Scientist: How does a nanobody grip a surface where hydrophobic side chains lie among acidic ones? It has to cover the former without leaving the charges short of water or partners. That is the problem at this site on an MmcQ/YjbR family DNA-binding protein from an Acidimicrobiales bacterium.

The target sequence is: MLNKLRSVVLSLPGVEERVSHHAPSFYVRSKSFCRFHDVEFGSDDRVALWCRAPSGAAAELSTAEPERFFQPTPSASGVFADWLGVYLDTVGSDAPDWKELGAMLEEAYRLVAPKRLAAELDQR

The starting nanobody, numbered sequentially rather than by an antibody scheme, is: EVQLVESGGGLVQAGGSLGLSCSASGLTGIIIYMGWYRQAPGKQREFVARITYNGKAKYADTVKGRFTISRDNAKNTVYLQMNSLKPEDTAVYYCSSYSIMLGEYWGQGTLVTVSS

Backbone model:
Amino acid sequence: MLNKLRSVVLSLPGVEERVSHHAPSFYVRSKSFCRFHDVEFGSDDRVALWCRAPSGAAAELSTAEPERFFQPTPSASGVFADWLGVYLDTVGSDAPDWKELGAMLEEAYRLVAPKRLAAELDQR
Amino acid sequence: EVQLVESGGGLVQAGGSLGLSCSASGLTGIIIYMGWYRQAPGKQREFVARITYNGKAKYADTVKGRFTISRDNAKNTVYLQMNSLKPEDTAVYYCSSYSIMLGEYWGQGTLVTVSS
Repeated sequence: MLNKLRSVVLSLPGVEERVSHHAPSFYVRSKSFCRFHDVEFGSDDRVALWCRAPSGAAAELSTAEPERFFQPTPSASGVFADWLGVYLDTVGSDAPDWKELGAMLEEAYRLVAPKRLAAELDQR
Repeated sequence: EVQLVESGGGLVQAGGSLGLSCSASGLTGIIIYMGWYRQAPGKQREFVARITYNGKAKYADTVKGRFTISRDNAKNTVYLQMNSLKPEDTAVYYCSSYSIMLGEYWGQGTLVTVSS
């Protein structure tokens, strides 16, 4: 899972990987747009990613498709209000589709990337 | 701007079949799910079916086993095959779509009339 995620997001202009709170995180300049979440941070044995999304998207998607999507918990603060959680350990009809995820991750990148860097994607 | 255009509505006898389609245009990004709702005169709009990008379908209990939803991601088009139609299925059928960046959009609706 992590290597597939890296292959998608590290191909985007100016993306760097850092470890943040014991998890791989992906930044453009100084802004994070994706984080790989492993079981070390939860009581569950779940594998997930978090990605930037417009306000309201996580609530909508977690209600419509709770087996695939969740809201990163905002209980301590609003820090994760514009983040969407996506389970990666799902199987069958809920299994990750990397064509869909790739598009979602590109959208997350565009939400935080400088316009010049995002414009390089439009030229590909 | 996003537009959803339904087609395929019409008059059909009870027990018959009808296929609906809906095409989305003007999109940026990916459509996470597309679906169908319906509204009979004087009633509230109700959920019929929804299909995700990877093909997972959900159905209202009242149509399960009779209706089949499918989608073509390359064309941003959703289909609803309606079999074993009943007079209770008479309604205006609305296409819906959800994308992360743009939110939810609705079509204008297509009328389905099932005669007894």

Colleague: All structures and outcomes here come from computational prediction, not from experiment. Each variant is compared with the template, the best design so far.

Scientist: What about G29K, I30L, K56A and Y98E together?

Colleague: In CDR1, G29 grazes target E107, while I30 touches E100 and A103 and hydrogen-bonds to E107 through its backbone. In CDR2, K56 forms salt bridges with target E65, E67 and D94. In CDR3, Y98 rests against target E60 and L61. Predicted affinity falls sharply, and no reliable binding mode emerges. Lost salt bridges could contribute, but no mutation is isolated.

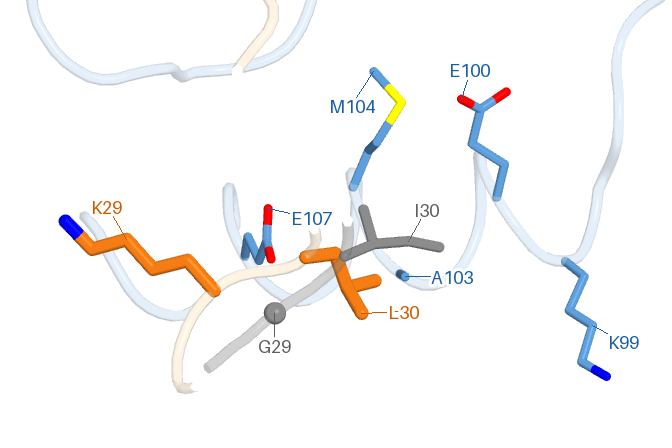
I30L and G29K overlaid on the template's pose near target E100, A103 and E107, with old side chains gray, new ones orange and target residues blue. Throughout, dashed lines are the polar contacts of just the one model drawn; the text counts only contacts that most of the models share.

Scientist: And T28F, G29R, Y98F and I100T?

Colleague: Binder T28 and G29 only brush target E107. Y98 meets target E60 and L61, and I100 contacts A53, P54, L61 and M104. The modelled interface deteriorates severely, leaving the placement uncertain. Threonine may suit that hydrophobic patch poorly, though any of the four could be responsible.

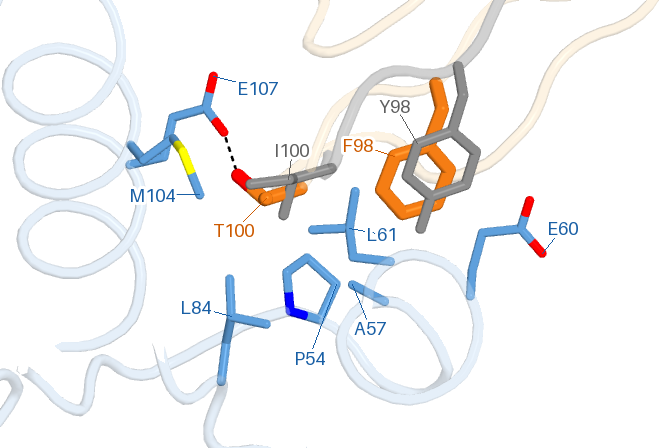
I100T and Y98F near target P54, E60, L61 and M104.

Scientist: Suppose we combine R50I, Y53N, K58G and Y98W.

Colleague: Binder R50 and K58 hydrogen-bond to the backbone of target A64, and K58 also pairs with E65. Y53 lies against target D97 and E100, and Y98 against E60 and L61. The set is predicted to destabilize the complex greatly, with no dependable pose. Removing two positive charges facing an acidic surface is one possible cause.

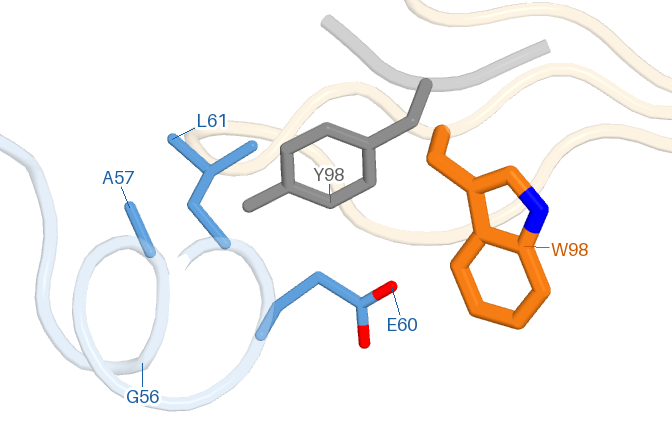
Y98W overlaid on the template's pose near target A57, E60 and L61.

Scientist: What happens with I30H, Y33E, Y53N and N54K?

Colleague: Binder I30 and Y53 both touch target E100. Y33 hydrogen-bonds to target E60 and covers L61 and A64, while N54 bonds to the backbone of A95. Predicted affinity falls steeply, and the nanobody finds no convincing position. Glutamate near target E60 might be repelled, but the effects cannot be separated.

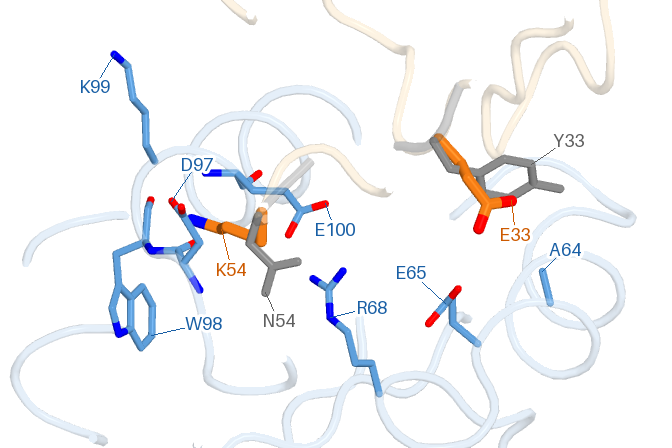
N54K and Y33E overlaid on the template's pose near target A64, E65, D97 and E100.

Scientist: How about Y33W alone, replacing that tyrosine by target E60, L61 and A64?

Colleague: The modelled interface holds about level, so the template stays. W33 touches target L61, A64 and E65, and binder Y98 takes over the hydrogen bond to E60. Aromatic coverage seems to matter more here than the hydroxyl.

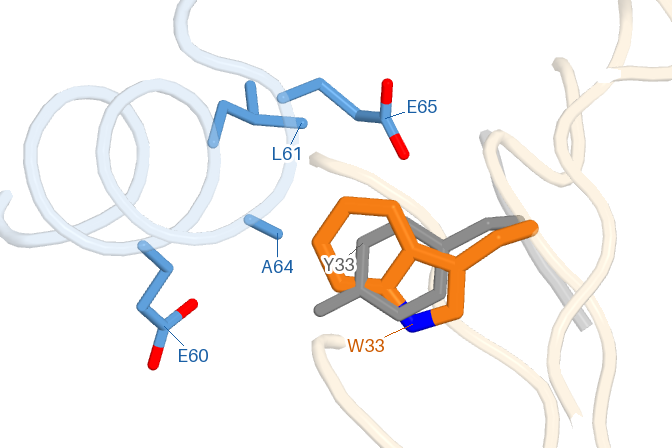
Y33W beside target E60, L61, A64 and E65.

Scientist: What does N54E do?

Colleague: It replaces the amide that bonds to the backbone of target A95, and is predicted to destabilize the complex substantially. E54 lies close to target D97 and E100, so like-charge repulsion probably compounds the loss of that bond.

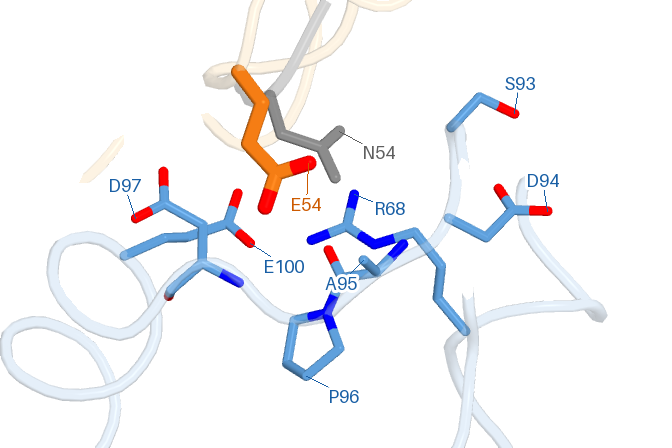
N54E near target A95, D97 and E100.

Scientist: And N54T, changing the same asparagine without adding charge?

Colleague: Predicted affinity falls a long way, with no trustworthy pose to inspect. Repulsion cannot explain this, so this template may depend on the asparagine's bond to target A95.

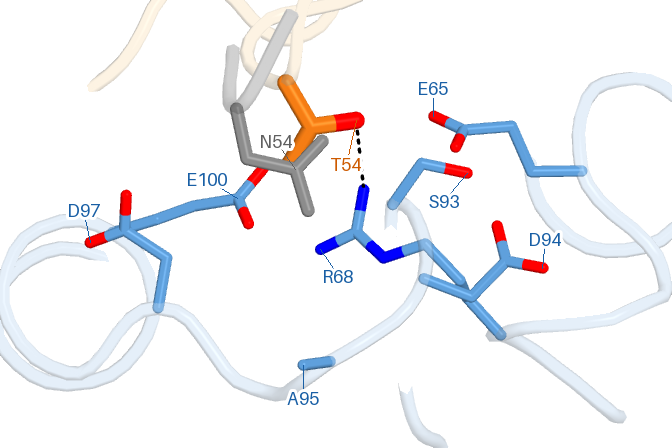
N54T near target D94, A95 and D97.

Scientist: What about Y53N by itself?

Colleague: The binder's tyrosine leans on target D97 and E100. With asparagine, the modelled interface deteriorates. N53 hardly reaches target E100, and binder I30 loses its backbone bond to E107. The shorter side chain probably cannot span the gap.

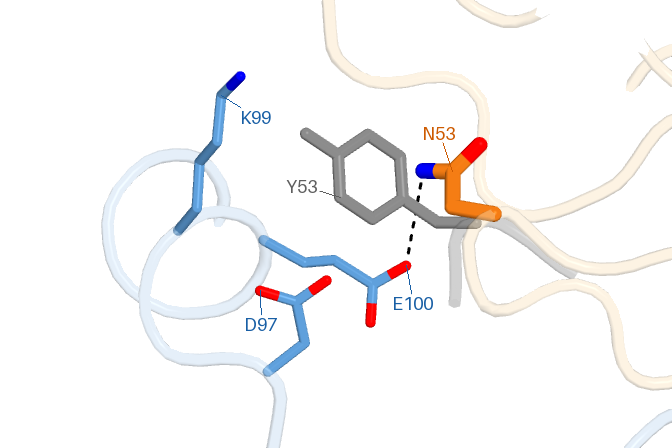
Y53N near target D97, K99 and E100.

Scientist: How does I32H fare?

Colleague: Binder I32 nestles among target L61, F69, E100 and M104. The mutation is predicted to destabilize the complex. Histidine keeps target L61 and M104 but loses F69 and E100, suggesting that a flat, polar ring fits this largely hydrophobic spot less well.

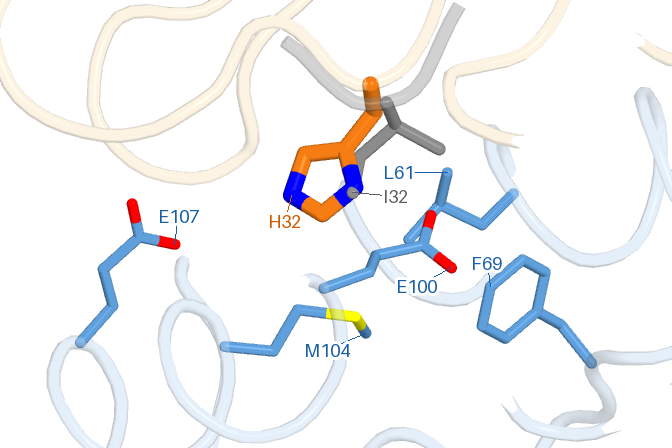
I32H among target L61, F69, E100 and M104.

Scientist: Consider I30L, Y33Q, Y53D and K56Y together.

Colleague: Binder I30 touches target A103, Y33 covers L61 and A64, Y53 meets D97 and E100, and K56 pairs with E65, E67 and D94. Predicted affinity falls drastically, and the binding mode is unresolved. Adding an acid and removing a base may hurt on this surface, although individual effects are unknown. The starting design remains the template.

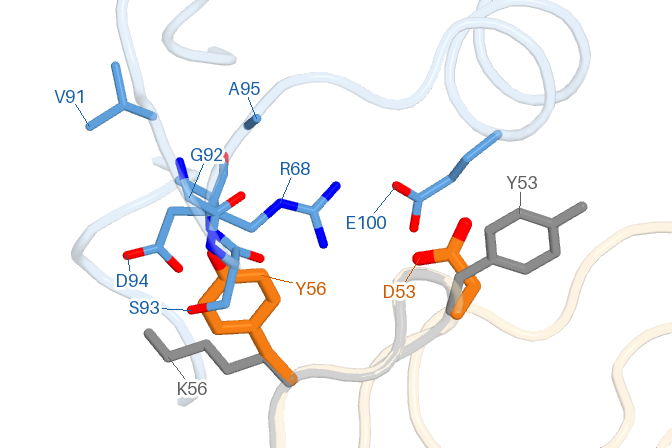
K56Y and Y53D overlaid on the template's pose near target S93, D94 and E100.

Scientist: What about T52R?

Colleague: Binder T52 simply touches target E65. With arginine, the modelled interface improves, and this variant becomes the template. R52 forms salt bridges with target E65, E67 and D94, while binder K56 gives up E67 and hydrogen-bonds to S93. Arginine's long reach into the acidic cluster apparently outweighs its closeness to the positive target R68.

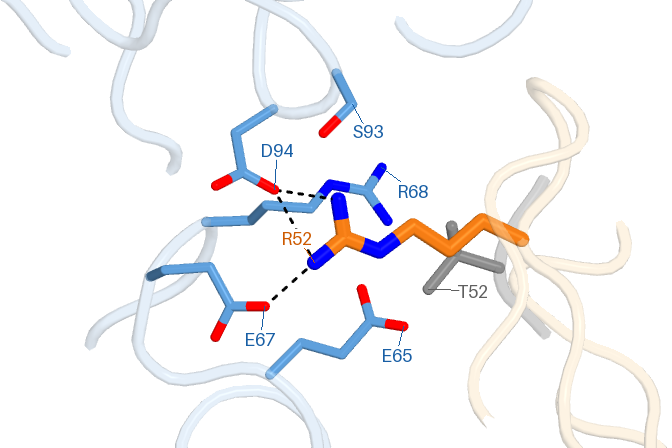
T52R near target E65, E67, R68 and D94.

Scientist: And K56Y on that template?

Colleague: Binder K56 now bonds to target S93 and pairs with D94. Predicted affinity is essentially unchanged, and the lysine stays. Y56 keeps only a contact with target S93. Perhaps the salt bridge is dispensable because binder R52 also engages D94.

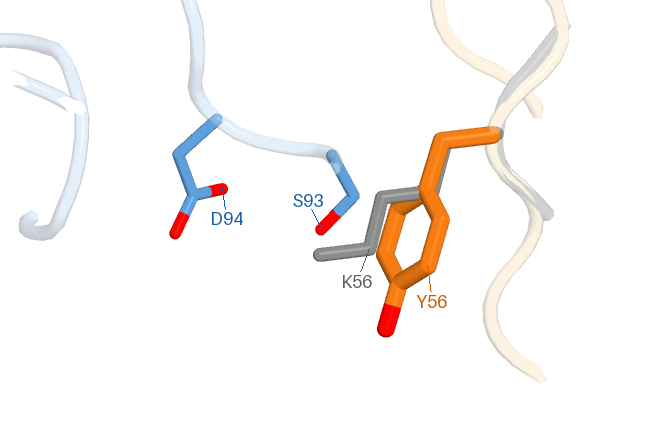
K56Y beside target S93 and D94.

Scientist: What if I32A trims the side chain lying among target L61, F69, E100 and M104?

Colleague: That is predicted to destabilize the complex severely, and no credible pose remains. Alanine presumably leaves a cavity. Together with the histidine result, this suggests the position needs both bulk and nonpolar character.

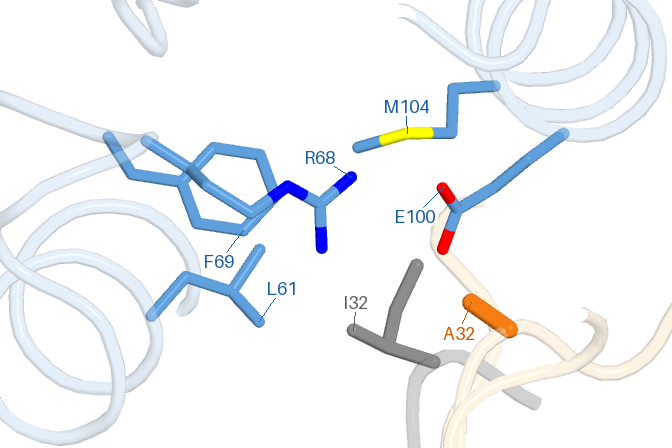
I32A near target L61, F69, E100 and M104.

Scientist: How about Y33F, Y53R, N54T and I100W together?

Colleague: In the current template, binder Y33 touches target A64, Y53 meets D97, K99 and E100, N54 bonds to the backbone of S93, and I100 contacts L61 and M104. Predicted affinity rises, and all four mutations are carried forward.

F33 covers target L61, A64 and E65, R53 forms a salt bridge with D97, and T54 touches D97. W100 spreads across target C51, A53, P54, L61, L84, M104 and E107 and hydrogen-bonds to the backbone of M104. Fuller hydrophobic packing and charge pairing are plausible reasons, but no mutation earns the credit alone. N54T, damaging by itself earlier, is either accommodated or outweighed here.

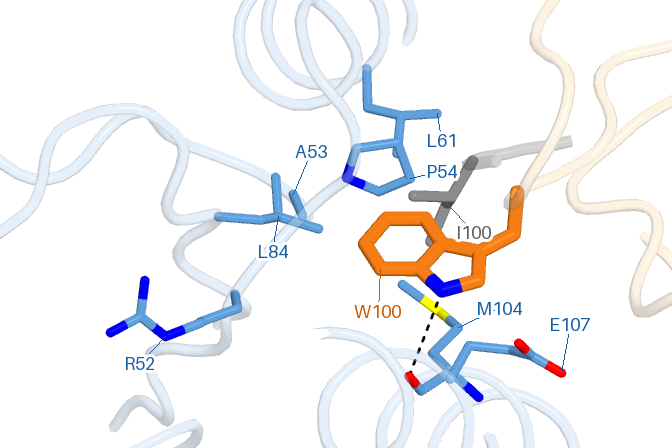
I100W among target A53, P54, L61, L84 and M104.

Scientist: What does S99H do?

Colleague: Binder S99, in CDR3, has no persistent contact with the target. The modelled interface improves, making this the template. H99 has no lasting contact either, while binder I30 loses target E100 and I32 loses L61. The contacts do not explain the gain.

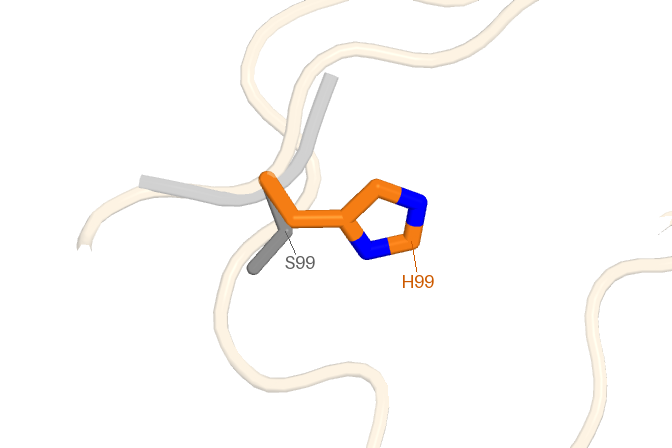
S99H, with no target residue close enough to be drawn.

Scientist: And W100Y?

Colleague: Binder W100 covers the patch from target P54 to L84 and bonds to the backbone of M104. With tyrosine, predicted affinity falls, so tryptophan stays. Y100 retains only target P54, L61 and M104, without the hydrogen bond, and binder M101 loses L111. Tryptophan's larger ring and its NH donor probably suit the patch better.

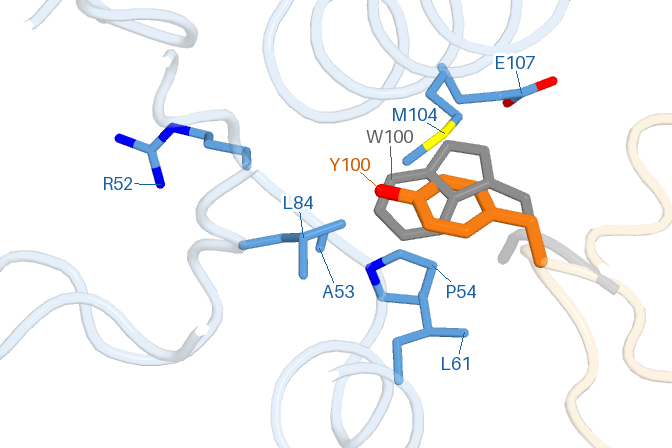
W100Y among target A53, P54, L61, L84 and M104.

Scientist: Which design comes out best overall?

Colleague: The one carrying Y33F, T52R, Y53R, N54T, S99H and I100W. Its modelled interface improves greatly on the start and is predicted with confidence.

Its sequence is: EVQLVESGGGLVQAGGSLGLSCSASGLTGIIIFMGWYRQAPGKQREFVARIRRTGKAKYADTVKGRFTISRDNAKNTVYLQMNSLKPEDTAVYYCSSYHWMLGEYWGQGTLVTVSS

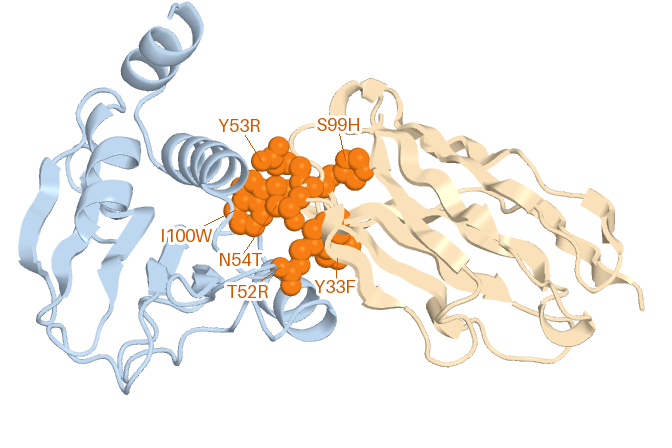
The whole final complex, with the target pale blue, the binder pale orange and side chains that differ from the start as orange spheres.

Scientist: So what does this target want from a binder?

Colleague: The predictions favor nonpolar bulk over the patch around target L61 and M104: isoleucine at binder position 32, an aromatic ring at 33 and tryptophan at 100. Binder Y98 and M101 add contacts alongside.

Toward the acidic residues, they favor long, positive side chains, most clearly binder R52 reaching target E65, E67 and D94. Binder R50 and R53 pair with target E65 and D97, though their separate contributions are unknown. Position 56 tolerates tyrosine with R52 present, and histidine is preferred to serine at 99 for unclear reasons.

They disfavor a small or polar residue at binder position 32, a smaller ring at 100, a short side chain at 53 and an acid at 54, where even a neutral replacement may depend on the surrounding mutations.